Single swaps in a nanobody against a blue copper domain

The target is a blue (type 1) copper domain-containing protein from Sphingomonadales, and the sequence used may be just one domain of it. The site is a patch of strands with adjoining loops and short helical segments. All structures and binding outcomes here are computational predictions, and none is an experimental measurement.

Target sequence: MADAQVVEVELSNFDFTPSTIRLDADKAYALHIVNTASGGHDFTAPEFFAASRVAPEDVASVRDGQVELGGGQTATIHLVPSAGTFSLICTHTGHALLGMKGTIVVS

Starting nanobody (VHH): EVKLVESGGGLVQPGGSLRLSCAASGSISGFLLMGWYRQTPGKQRDLVADINFRGRIEYGDSVKGRFTISRDNTKNTVYLQMNSLKPEDTAVYYCYGVKNKDLEYWGQGTQVTVSS

Here is the predicted structure of the unmutated complex.
């Protein structure tokens, strides 16, 4: 039985939902990231992932602090975050300019 | 504190080529995304090309196959090679960079004019 709390994040055109992700420091999470759009999106937060202990089996999915998802794809990243406030953007062309930005608050 | 300065614009005949440079006053290794937009008077800015910190490149549909973006972290410079230029490519070209959700940078722009 998984003990990690699941946190859902939806990637869409052109939002993270929720746009503010609130986590408790030093608690285990399963970050479930879902791209519901037909085009590609990414979850880019290098400082957040660098401040987290990412499960070894999920490290390959978080390349340089980024999770890339094609249309309809999902990823689950198991991690234990450290306290802080972290920037989140999508680096796909124009998406951040259209508002695809978020904040991760770990307290 | 980081400034982006474009160069390489100018007047060129249809079918010609230009190479734009975007020199940063500091390191570009911290930028998550860099690229080029262009604008003609009275119109919205159009994507030309961008490259993210992991090397993923995207092009606007109207320039695909004719333009090539590259970045050289040792020179802190992003380049745009523009081939087979058309009058429709006439615009001010802006260099653009993003470090995080709160830090976005734009150059002053360089004029490209394609005309006989």
């Amino acid at each position: 039985m998984a003990d990690a709390q699941v946190v859902e994040v939806e990637l869409s055109n052109f939002d993270f939902t929720p746009s503010t992700i609130r986590l408790d420091a030093d608690k285990a999470y399963a970050l479930h990231i879902v791209n519901t759009a037909s085009g590609g999106h990414d979850f880019t937060a290098p400082e957040f992932f660098a401040a987290s202990r990412v499960a070894p089996e999920d490290v390959a999915s978080v390349r340089d602090g980024q999770v890339e998802l094609g249309g309809g794809q999902t990823a689950t990243i198991h991690l234990v975050p450290s306290a802080g406030t972290f920037s989140l953007i999508c680096t796909h062309t124009g998406h951040a300019l259209l508002g695809m930005k978020g904040t991760i608050v770990v307290s | 504190e980081v400034k982006l300065v474009e160069s390489g614009g100018g007047l060129v005949q249809p079918g010609g080529s230009l190479r734009l440079s975007c020199a940063a006053s500091g390191s570009i290794s911290g930028f998550l995304l860099m690229g080029w937009y262009r604008q003609t008077p009275g119109k919205q800015r159009d994507l030309v090309a961008d490259i993210n910190f992991r090397g993923r490149i995207e092009y606007g549909d109207s320039v695909k196959g004719r333009f090539t973006i590259s970045r050289d972290n040792t020179k802190n410079t992003v380049y745009l090679q523009m081939n087979s230029l058309k009058p429709e490519d006439t615009a001010v070209y802006y260099c653009y960079g993003v470090k995080n959700k709160d830090l976005e940078y734009w150059g002053q722009g360089t004029q490209v004019t394609v005309s006989s």

Numbering is sequential along each chain, without an antibody numbering scheme. At the start, the binder's CDR2 faces the target's Thr91 to Thr93 loop and a polar area that includes Asp42, Arg63, Asp64, Gln66 and Glu68. CDR3 lies against the target strands bearing Ser87 and Lys101, CDR1 meets target Ile89, and the framework residues Tyr37 and Trp106 cover target Leu97. Each round makes one swap in the binder and compares the result with the incumbent, the best design so far.

Round 1. Arg54Tyr, in CDR2, is predicted to diminish binding sharply. The arginine forms a salt bridge with target Asp64 and rests against Arg63, Asp64 and Gln66, despite sharing the charge of Arg63. With tyrosine, the binder has no reliable placement. Removing the like-charge pairing apparently cannot make up for losing the salt bridge or adding a rigid ring.

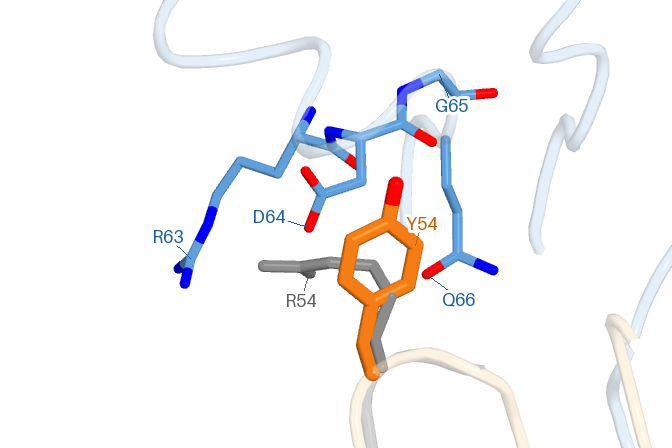
Arg54Tyr laid onto the earlier design's pose near target Arg63, Asp64 and Gln66, with the old side chain gray, the new one orange and target residues blue. Here and below, any dashes link polar atoms that lie close in one sampled model; the text goes by what most predictions agree on, which may be fewer bonds.

Round 2. Asn100His, in CDR3, scores far below the incumbent. The asparagine sits against target Ser87, whereas the histidine variant yields no trustworthy complex. The ring may be too bulky for this strand edge, though the contacts do not establish a cause.

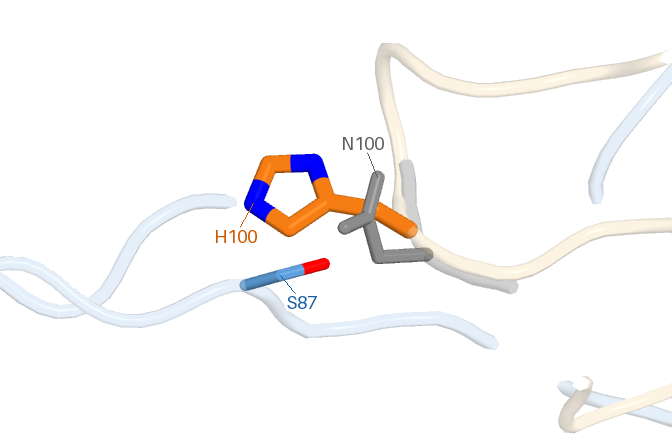
Asn100His beside target Ser87.

Round 3. With Leu33Ala, in CDR1, predicted affinity decreases steeply. The leucine only grazes target Thr91, yet shortening it to a methyl group leaves the binding mode uncertain. So faint a contact does not explain the loss. The side chain may also support the binder's own loops.

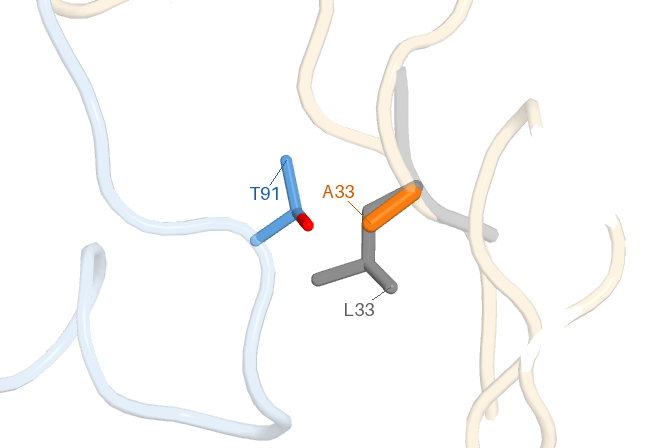
Leu33Ala beside target Thr91.

Round 4. Leu33Asn is predicted to boost binding greatly. Where leucine hardly reaches target Thr91, asparagine lies against it and hydrogen-bonds to its backbone. Binder Phe53 also gains contact with Thr91, Glu104 reaches target Leu97, and Arg54 trades packing on target Gln66 for a hydrogen bond. The gain probably reflects closer seating against the Thr91 loop. This variant becomes the incumbent.

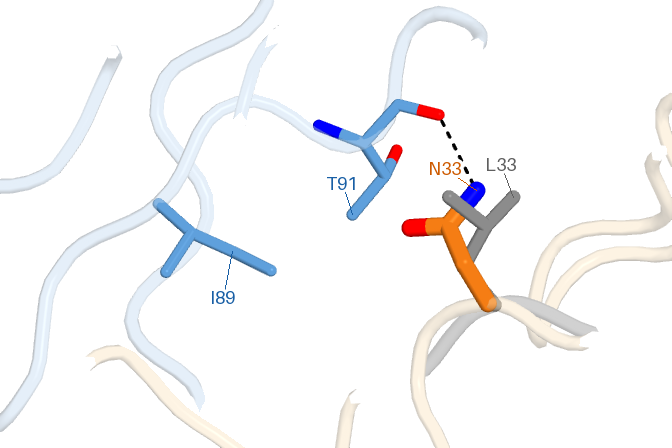
Leu33Asn with target Ile89 and Thr91.

Round 5. Phe53His, in CDR2, scores about level with the incumbent. Phenylalanine spans target Thr44, Asp64, Gln66 and Thr91. Histidine retains Asp64 and Gln66 and adds a hydrogen bond to the Asp64 backbone, while binder Leu32 picks up Thr44 and Arg54 packs against Gln66 again. A polar ring seems to suit this polar surface equally well. Phe53 stays.

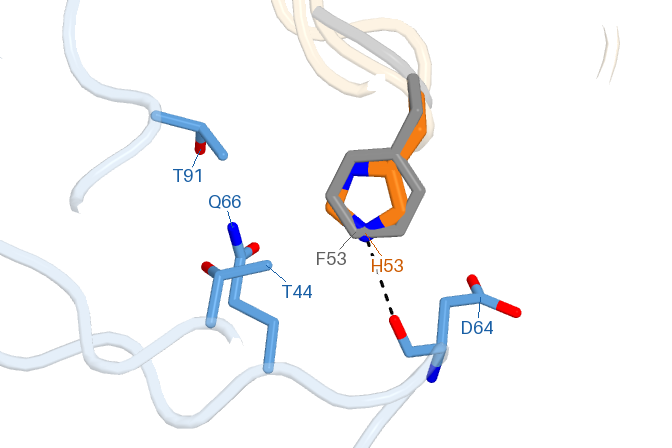
Phe53His among target Thr44, Asp64, Gln66 and Thr91.

Round 6. Asp50Tyr, in CDR2, is expected to hurt badly. The aspartate sits against target Thr93 and hydrogen-bonds to it, but no convincing arrangement emerges with tyrosine. A large ring probably crowds a spot where a short carboxylate can meet the threonine closely.

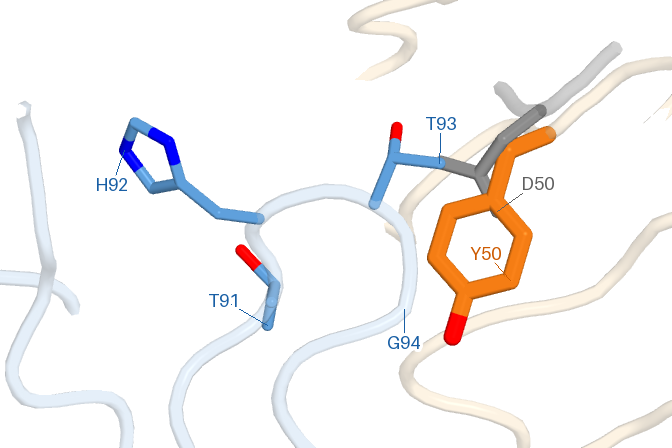
Asp50Tyr beside the target loop from Thr91 to Gly94.

Round 7. Val98Leu, in CDR3, is superior by the score. Valine touches target Leu97, whereas the longer leucine reaches target Ile89 instead. Binder Arg54 loses its hydrogen bond to target Gln66. Both partners are aliphatic, so the advantage plausibly comes from a better fit within this hydrophobic patch. Leu98 joins Asn33 in the incumbent.

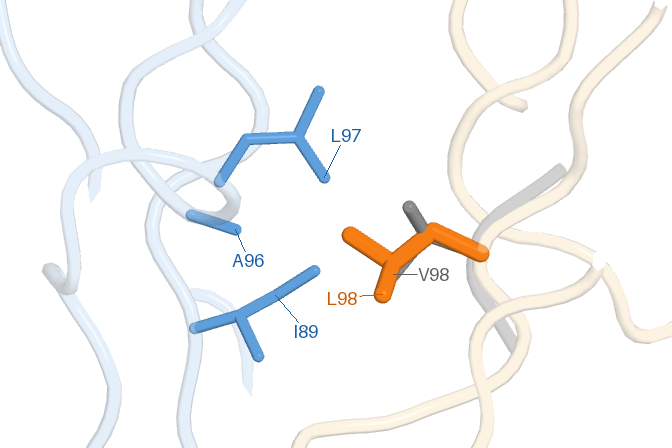
Val98Leu with target Ile89, Ala96 and Leu97.

Round 8. Phe53Ser is far inferior by the score. Serine keeps no stable contact where the ring covers target Thr44, Asp64, Gln66 and Thr91. Neighboring binder Arg54 engages target Gln66 but loses its salt bridge with Asp64. Since histidine is tolerated, the problem is probably the missing ring more than the added polarity.

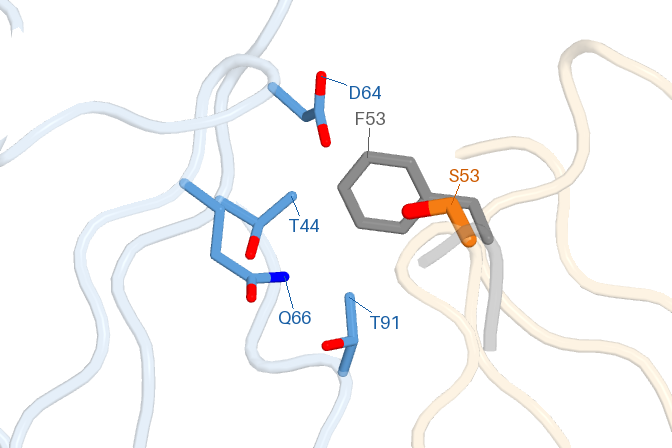
Phe53Ser among target Thr44, Asp64, Gln66 and Thr91.

Round 9. Glu58Asp, in CDR2, leaves predicted affinity essentially unchanged. Glutamate rests on target Thr93, and the shorter aspartate does the same while adding a hydrogen bond. An exposed hydrogen bond must compete with water, which may be why this one brings no advantage. The swap is not kept.

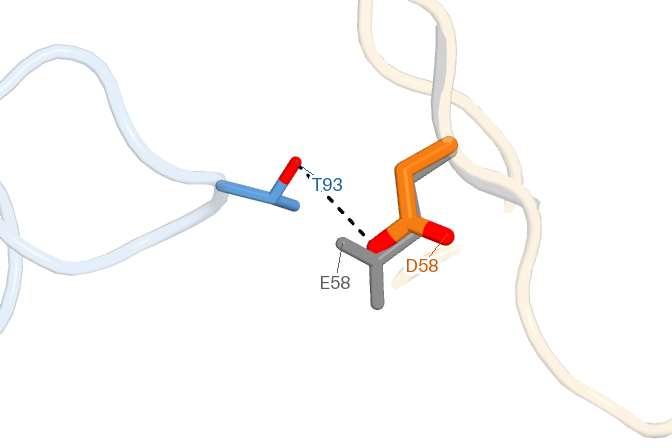
Glu58Asp beside target Thr93.

Round 10. Lys101Pro, in the binder's CDR3, scores far below the incumbent. The binder lysine makes backbone hydrogen bonds to target Ser87 and target Lys101, and lies against both and Thr103. Proline keeps the bond to target Lys101 and touches Ile89, but loses the Ser87 bond and the Thr103 contact. Proline has no backbone NH to donate, which probably disrupts pairing with the target strands.

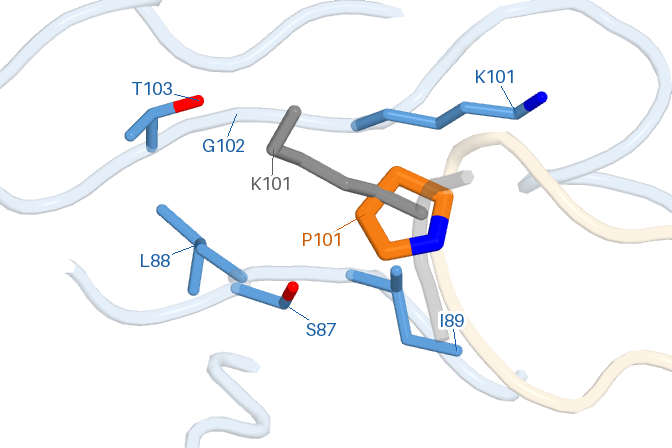
Binder Lys101Pro with target Ser87, Ile89, Lys101 and Thr103.

Round 11. Arg56Leu, in CDR2, is predicted to diminish binding. Arginine forms salt bridges with target Asp42 and Glu68 and leans on His92, while leucine finds no lasting partner. A hydrophobic side chain seems poorly suited to this acidic surface, although this swap cannot separate that mismatch from the loss of charge.

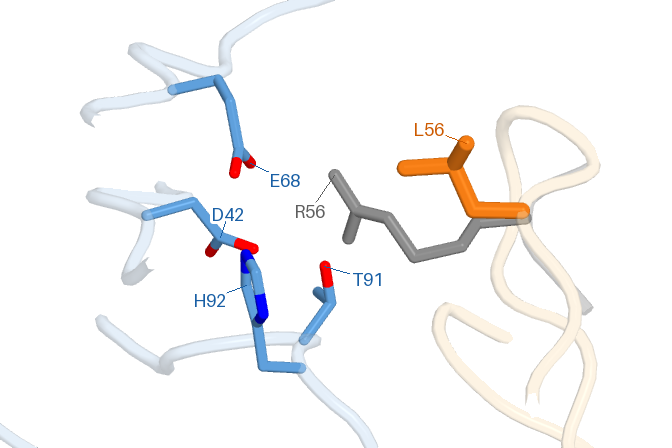
Arg56Leu with target Asp42, Glu68, Thr91 and His92.

Round 12. Leu32Phe, in CDR1, is expected to hurt considerably. Leucine packs against target Ile89, and phenylalanine touches Thr44, Pro46 and Thr91 as well. Binder Arg54 also regains its hydrogen bond to target Gln66. The broader contact does not account for the decline, but the ring may be wedged into too small a space.

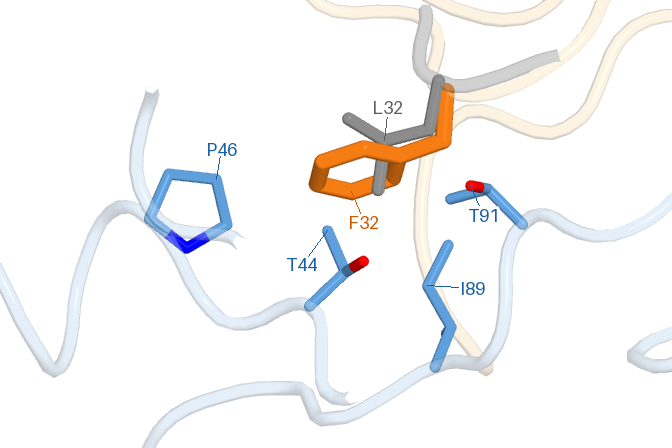
Leu32Phe among target Thr44, Pro46, Ile89 and Thr91.

Round 13. With Glu58Gly, predicted affinity increases. The glutamate's packing on target Thr93 gives way to a hydrogen bond from the binder's backbone. Binder Asn52 gains packing on target Thr91, and binder Lys101 gains contact with target Gly102 and a hydrogen bond to Thr103. Since aspartate makes no difference, removing the side chain altogether may be what lets the surfaces settle closer. Gly58 is carried forward with Asn33 and Leu98.

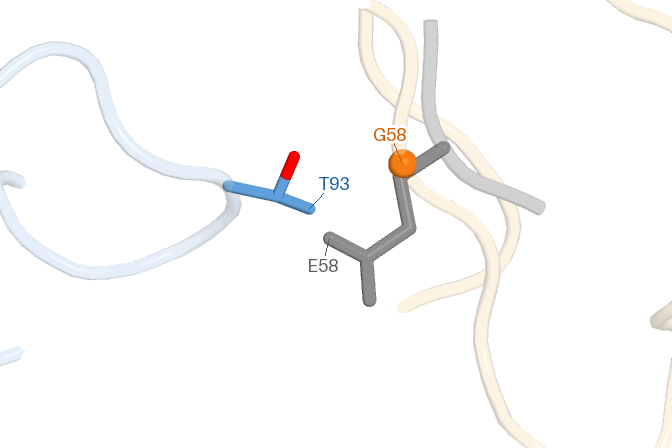
Glu58Gly beside target Thr93.

Round 14. Asn33Ile scores about the same as the incumbent. Isoleucine gives up the hydrogen bond to the backbone of target Thr91 but packs against both Thr91 and Ile89. Binder Leu32 shifts from target Thr44 to Pro46, Asp50 bonds to the backbone of target Gly94, and Gly58 loses its bond to Thr93. With alanine and leucine both faring worse than asparagine, a snug fit seems to matter more here than polarity. Asn33 stays.

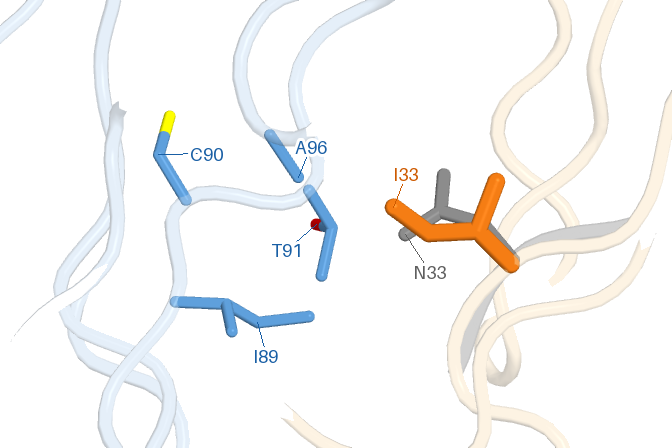
Asn33Ile with target Ile89, Cys90, Thr91 and Ala96.

Round 15. Lys101Glu in the binder is inferior by the score. Glutamate still contacts target Ser87 and target Lys101, keeping the backbone bond to the latter. It loses the backbone bond to Ser87 and all contact with Gly102 and Thr103, and forms no salt bridge with the target lysine. As with proline, the likely cost is a looser hold on the strands.

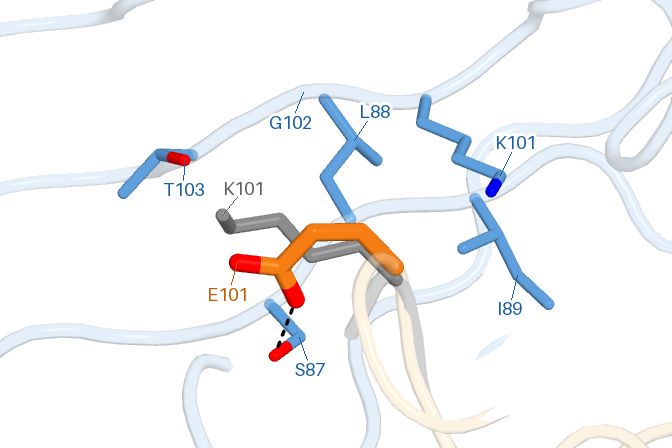
Binder Lys101Glu with target Ser87, Lys101, Gly102 and Thr103.

Round 16. For Glu104Arg, in CDR3, predicted affinity decreases. The glutamate touches target Leu97 and forms a salt bridge with target Lys101. Arginine loses both interactions and puts a positive charge near that lysine, and binder Lys101 loses its backbone bond to the same target residue. Repulsion probably unsettles this end of the interface.

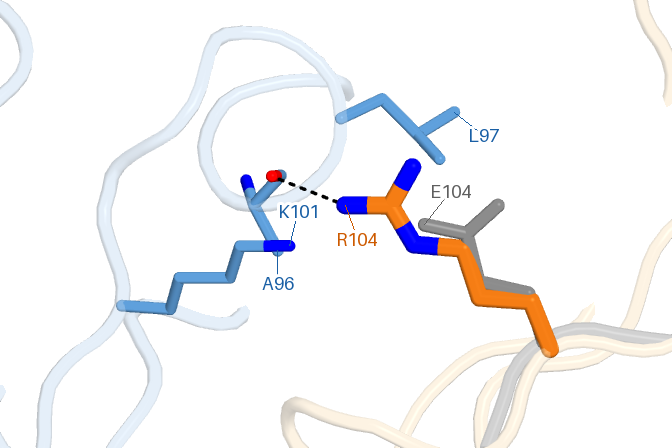
Glu104Arg with target Ala96, Leu97 and Lys101.

Round 17. Arg56Asn is expected neither to help nor to hurt appreciably. Asparagine makes no persistent contact, giving up the salt bridges to target Asp42 and Glu68, a hydrogen bond to Thr91 and packing on His92. Binder Asp50 also loses its hydrogen bond to target Thr93. The contacts do not explain the even result. It suggests that the salt bridges are dispensable and that leucine's hydrophobicity is the liability in round 11, although that comparison precedes Gly58. Arg56 stays.

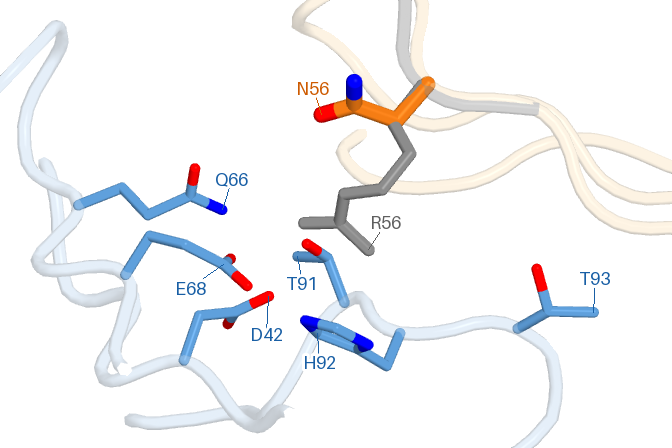
Arg56Asn with target Asp42, Glu68, Thr91 and His92.

The best design overall is the incumbent from round 13, carrying Leu33Asn, Val98Leu and Glu58Gly. It scores far above the starting nanobody, and its interface is predicted with confidence.

Final sequence: EVKLVESGGGLVQPGGSLRLSCAASGSISGFLNMGWYRQTPGKQRDLVADINFRGRIGYGDSVKGRFTISRDNTKNTVYLQMNSLKPEDTAVYYCYGLKNKDLEYWGQGTQVTVSS

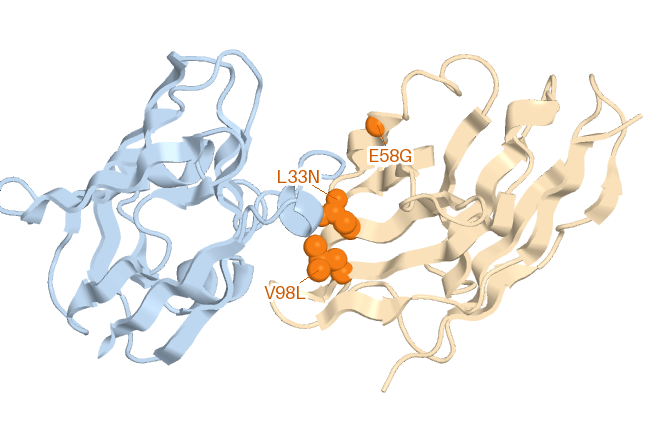
The final complex, with the target pale blue, the binder pale orange and the side chains that differ from the start shown as orange spheres.

The predictions favor a binder that fits closely around the target's Thr91 to Thr93 loop, with asparagine or isoleucine at binder position 33, aspartate at 50 and glycine at 58. Beside target Ile89, they favor leucine at binder positions 32 and 98. Binder Tyr37, Tyr96 and Trp106 cover target Leu97 in the final model, but their importance is untested.

On the polar side, the predictions favor a ring at binder position 53, either phenylalanine or histidine, and Arg54 paired with target Asp64. Position 56 accepts arginine or asparagine. Along the target strands, they favor binder Asn100 against Ser87, binder Lys101 with its backbone free to hydrogen-bond, and binder Glu104 opposite the target's Lys101.

The changes to avoid, by these predictions, are aromatic rings at binder positions 32, 50, 54 and 100, very small side chains at 33 and 53, leucine at 56, proline or glutamate at 101, and a positive charge at 104. Throughout, added contacts are a less dependable guide than how well a side chain's size and chemistry suit its surroundings.